# Designing a minibinder against a diguanylate cyclase

The landmark of this site is a phenylalanine on a target strand, just ahead of the GGEEF motif. The target is a diguanylate cyclase from Gammaproteobacteria, possibly just one domain of it. All structures and binding changes here come from computation, and none has been measured.

Target sequence: MVKKAKAAGEPLSVIALDIDHFKAVNDKHGHHVGDSVLVDTAVIFQQYSQDGDLVAQFGGEEFVTLLLCADHAEARSCAERIREGVDAGNGLDVRITVSIGVAEVNTAMESVENAFSRADKALYQAKALGRNHVCCSEAVAGGVSFT

Starting binder, 94 residues: QELLESEENESEEFIKKIRKKFIFRSLKRFLRKAKESGEPVTVQIWYKSGGKYEIKEVTFKPKKDDDYYSEKALQRLAEFIFEYLFGKSSRRRR

Predicted structure:
């Protein structure tokens, strides 16, 4: 079995992101402020996008990203920089945080749909751990950390 | 056995498939949420190339339009979005 360099080309990852407590932003500050938060957050996400990345944004508060040329470690690092940047409040009118799930696509064995599901599962885990958190697919480094 | 000298072509074709599936999966996920909300919702899909963004925006409206919301219709929409975002590089694509 030839190592990854020969068979697959570049590694791929899926990132799923939600803005934490976005309803509360609307409730506290009104929809006009909420809309500004969505726009500013999208700008931040675009700043971390690289050539080849494909982003899908729904309703402004939910993002899914396909990262080209990003293995598990690179995707985790990218997600953590996004989380940190949002948490620091750079370019945002109100303080918000994001929760993020990460999954590396197993290009040899799985469909994109599987990678989406693993990223979604990791996203729910990040929320369950208290939000403002990056979680990676359970079968990867995250699983090792509890032992 | 032929050596896999076409591995670069396979990688390009694989990435093309992955991008199309990503778009389709995202549309399917977002359509479901739009139907649950009962209100129009905007989906933006963007792709960064050469420092520029290619953006395609789609609005889902929760009205009776069976062919527009069928899985086959979503697949065709995903291919249209793919062509819009990546087909503009026809010089590269040829």

The binder's first helix lies across target L54, A56, F58, L66 and F116, while its first strand pairs with the target backbone around V55 and Q57. Each round tests a replacement against the baseline, meaning the best design so far.

## Round 1: K20A

Binder K20, in the first helix, makes no steady target contact. The K20A variant is predicted to be a worse binder than the baseline.

Alanine makes no steady contact either, but the pose shifts. Binder I18 loses target L12 and L66, and binder F22 loses target L54, while binder F14 and K17 pick up target V112. The local contacts don't explain the movement.

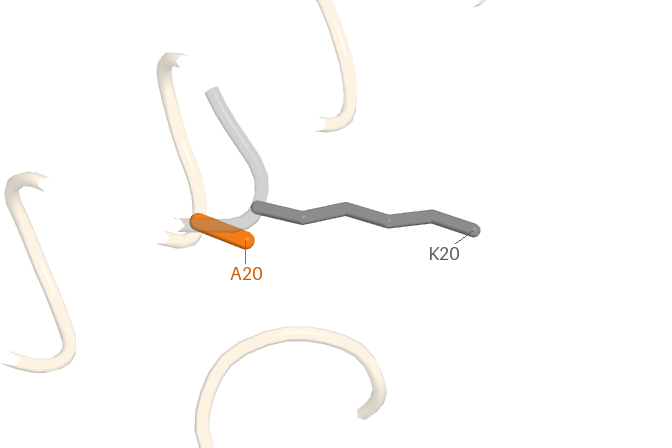
K20A, with the old binder overlaid on the new pose, shows the old side chain in gray and the new in orange, with no target residue (blue in close-ups) near enough to draw. In every panel, a dashed line is a polar contact in that particular model; the description keeps to bonds found in a majority of the models.

## Round 2: W46Q

Binder W46, on the first strand, rests against target Q46, V55 and F63 and forms a backbone hydrogen bond with V55. Set against the baseline, W46Q has inferior predicted binding.

The glutamine keeps the backbone bond and adds a hydrogen bond to target Q57, but the packing disappears. A new polar contact apparently cannot make up for the broad indole ring.

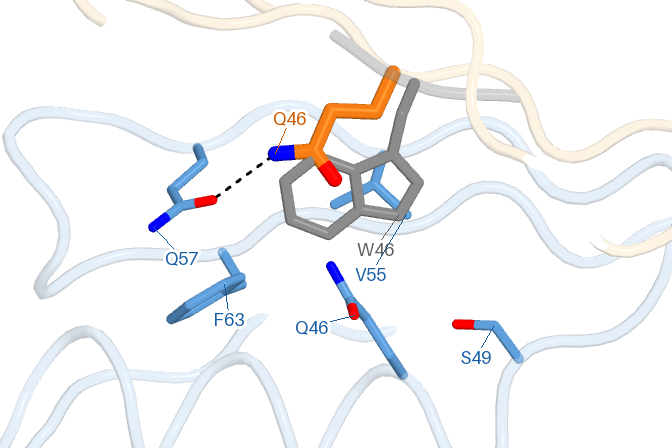
W46Q with target Q46, V55, Q57 and F63.

## Round 3: K33Y

Binder K33, in the first helix, lies against target F58 and E62 and forms a salt bridge with E62. In the predictions, K33Y underperforms the baseline by a wide margin.

No reliable pose emerges, so the new contacts are unknown. Losing the charge pair could be responsible, as could putting a rigid ring where a flexible chain fits.

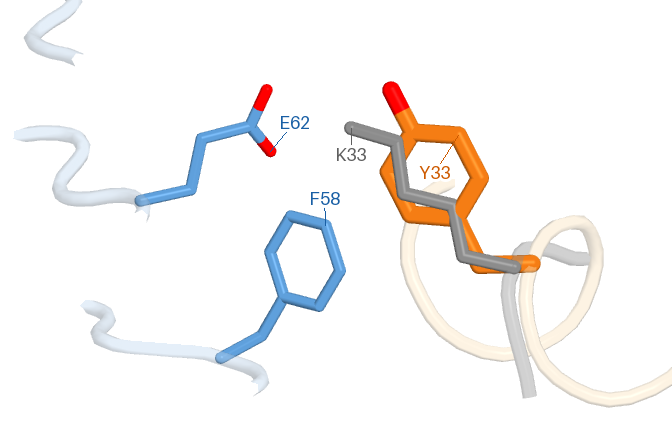
K33Y with target F58 and E62.

## Round 4: F30L

Binder F30, also in the first helix, touches target A56 and F58. The F30L variant is predicted to be a far worse binder than the baseline.

Leucine keeps F58 but not A56, and binder S26 now meets F58. Along the strand, binder I45 loses target A56 and binder W46 loses target Q46. That wider loosening may contribute to the drop.

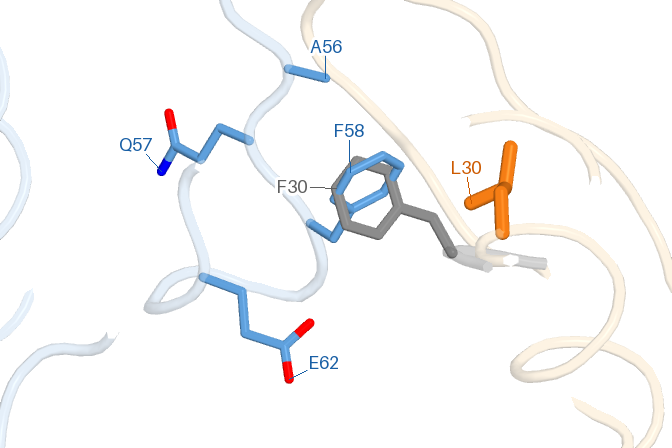
F30L with target A56, Q57, F58 and E62.

## Round 5: F30I

Isoleucine now replaces the same binder ring beside target A56 and F58. Modelled binding for F30I is about indistinguishable from the baseline's, so F30 stays.

Like leucine, isoleucine touches only F58, and binder S26 gains that ring too. This time the strand contacts survive. Losing A56 alone therefore seems tolerable, and side-chain shape may separate the two isomers.

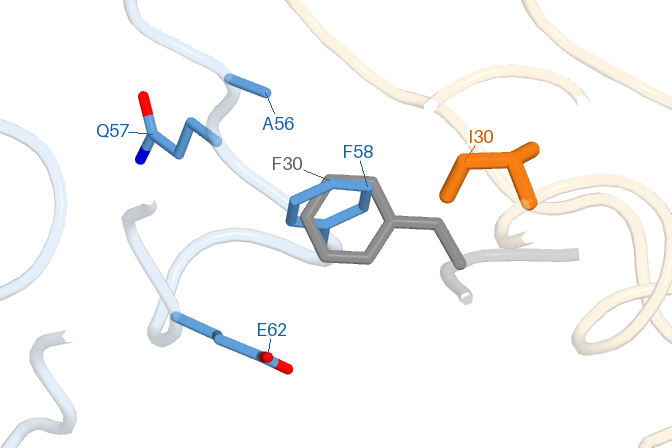
F30I with target A56, Q57, F58 and E62.

## Round 6: F30K

This replacement puts a positive charge where binder F30 meets target A56 and F58. F30K is predicted to underperform the baseline.

The lysine lies against F58 but forms no salt bridge with nearby target E62. An unpaired charge beside nonpolar surface could be costly, though the contacts alone don't establish that.

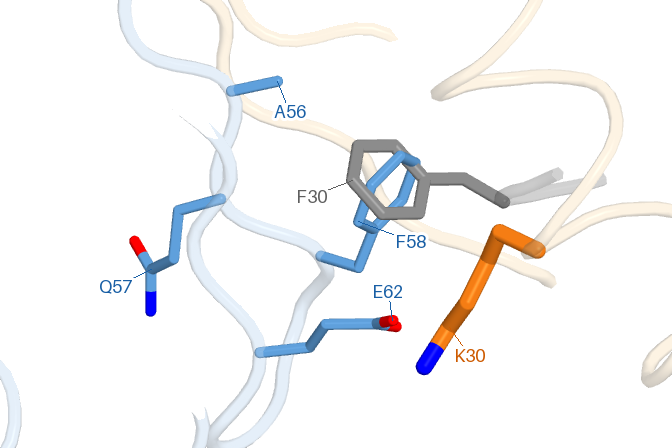
F30K with target A56, Q57, F58 and E62.

## Round 7: W46L

Leucine replaces the binder tryptophan that covers target Q46, V55 and F63. The prediction makes W46L a far worse binder than the baseline.

The variant has no trustworthy pose. Since leucine is also hydrophobic, this patch probably needs the ring's size and flatness as well.

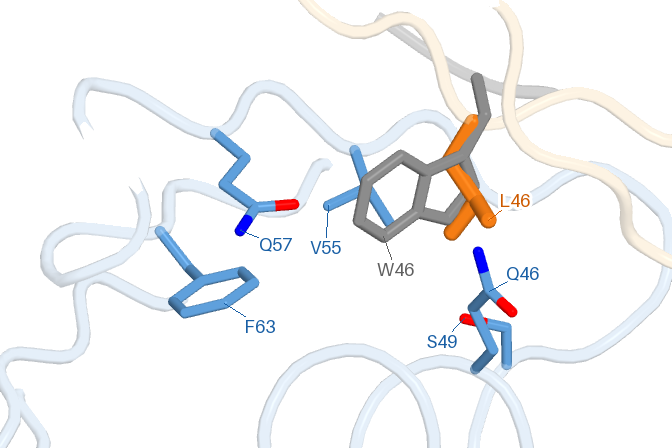
W46L, overlaid on the earlier design's pose, with target Q46, V55, Q57 and F63.

## Round 8: F22I

Binder F22 reaches from the first helix into a pocket lined by target L54, A56, V64, T65, L66 and F116. Compared with the baseline, F22I has far inferior computed binding.

Again, no pose can be assigned with confidence. A shorter, beta-branched side chain likely cannot fill the pocket, which suggests that F22 is an anchor.

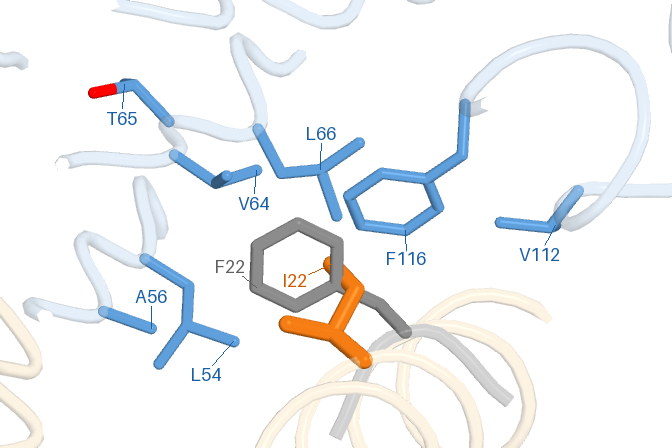
F22I with target L54, A56, V64, T65, L66 and F116.

## Round 9: W46T

Threonine, a good strand former, takes the place of binder W46 against target Q46, V55 and F63. W46T falls short of the baseline in the predictions.

The backbone bond to V55 survives without the side-chain packing, and binder K48 loses target D51. Glutamine, leucine and threonine all point to the tryptophan ring mattering, although the contacts don't explain why leucine fares worst.

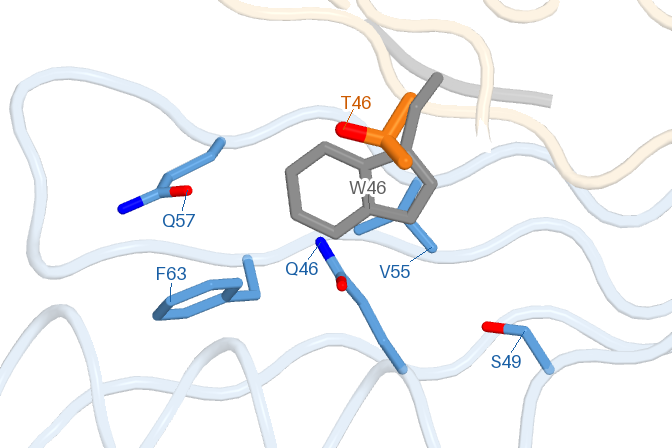
W46T with target Q46, V55, Q57 and F63.

## Round 10: R25L

Binder R25, in the first helix, lies against target E113 and F116 without a salt bridge. The R25L variant is predicted to be a better binder than the baseline, and it is carried forward.

Leucine keeps those contacts and adds target V112, while binder K21 gains a salt bridge with target E113. A compact nonpolar side chain plausibly suits V112 and F116 better, leaving the lysine to pair with the acid.

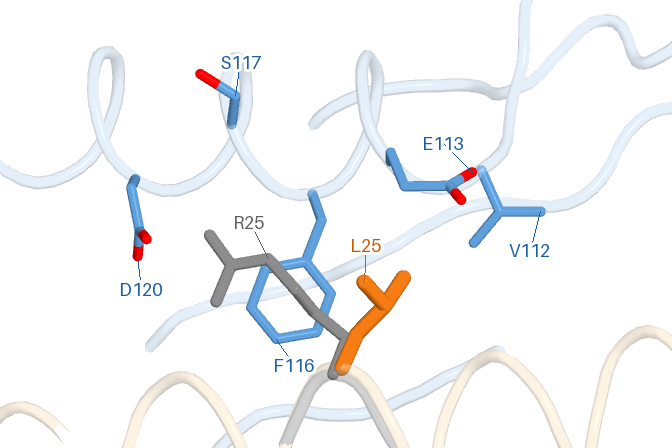
R25L with target V112, E113, F116 and D120.

## Round 11: F14V

In the new baseline, binder F14 touches target A8 and T107 from early in the first helix. F14V shows essentially the same predicted binding as the baseline and is not adopted.

Valine has no steady target contact. The ring's contacts at this edge of the interface seem to contribute little.

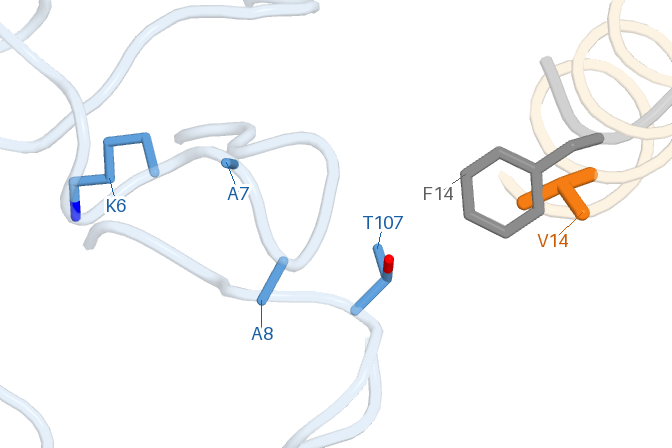
F14V with target K6, A7, A8 and T107.

## Round 12: F30Q

With L25 in place, glutamine replaces binder F30 beside target A56 and F58. F30Q roughly matches the baseline in the predictions, so the baseline stands.

The glutamine touches only F58. Binder S26 and R29 gain contact with that ring while binder K33 and V41 lose it, so the changes may cancel out. An uncharged polar residue appears acceptable here.

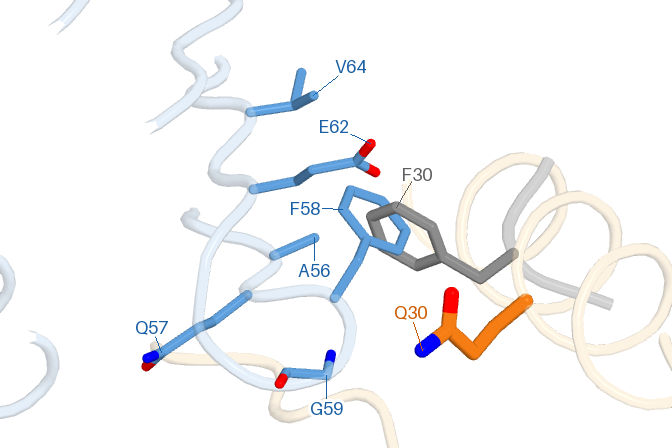
F30Q with target A56, F58, E62 and V64.

## Round 13: L25M

Binder L25 sits against target V112, E113 and F116. The L25M variant is expected to be about as good a binder as the baseline, and leucine stays.

Methionine keeps E113 and F116 but misses V112, and binder F14 loses its peripheral contacts. This suggests that nonpolar character at position 25 matters more than reaching V112.

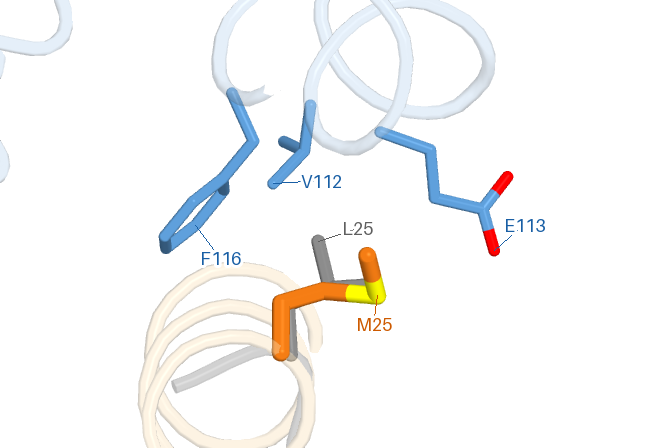
L25M with target V112, E113 and F116.

## Round 14: F30A

Alanine cuts binder F30, which contacts target A56 and F58, down to a methyl group. Against the baseline, F30A has superior predicted binding, and it becomes the new baseline.

Alanine still touches F58, as does binder S26. Farther away, binder E10 and F14 gain target K6 and A7, respectively. Alanine favors helices and may let this one settle more comfortably. However, every replacement at position 30 gains the S26 contact and loses A56, so neither change explains their differing outcomes. Size alone doesn't order them either.

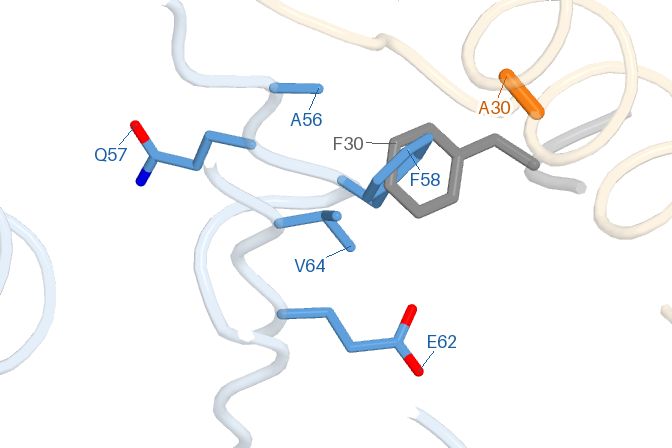
F30A with target A56, F58, E62 and V64.

## Round 15: Q44T

Binder Q44, on the first strand, forms a backbone hydrogen bond with target Q57. Q44T is computed to be about level with the baseline and is not kept.

Threonine preserves that bond, probably because it needs only main-chain atoms. Binder K21 loses its salt bridge with target E113 at no evident cost.

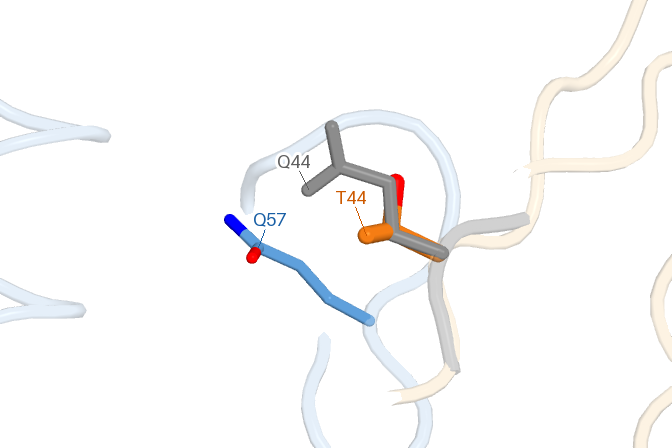
Q44T with target Q57.

## The best design

The best design carries R25L and F30A. It has a confidently modelled interface and is predicted to bind far better than the start.

Final sequence: QELLESEENESEEFIKKIRKKFIFLSLKRALRKAKESGEPVTVQIWYKSGGKYEIKEVTFKPKKDDDYYSEKALQRLAEFIFEYLFGKSSRRRR

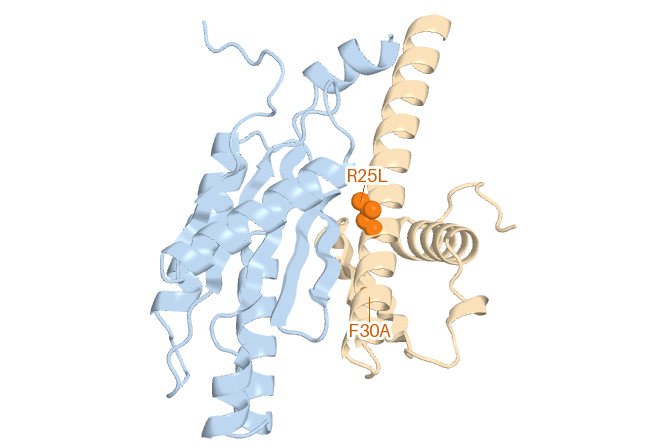
The whole final complex, with the target in pale blue, the binder in pale orange and the changed side chains as orange spheres.

## What this target wants

The predictions favor aromatic anchors at binder positions 22 and 46: phenylalanine in the pocket around target L54, V64, L66 and F116, and tryptophan over target Q46, V55 and F63. Every smaller substitute tried there weakens predicted binding. They also favor keeping binder K33, which pairs with target E62.

At binder position 25, they favor leucine or methionine against target F116. At position 30, beside target F58, alanine does best, isoleucine and glutamine are tolerated, and leucine and lysine are best avoided.

Binder position 14 tolerates valine, and position 44 tolerates threonine with the strand pairing intact. Lack of contact is no guarantee of freedom, though: the predictions favor keeping binder K20 over alanine even without a steady partner on the target.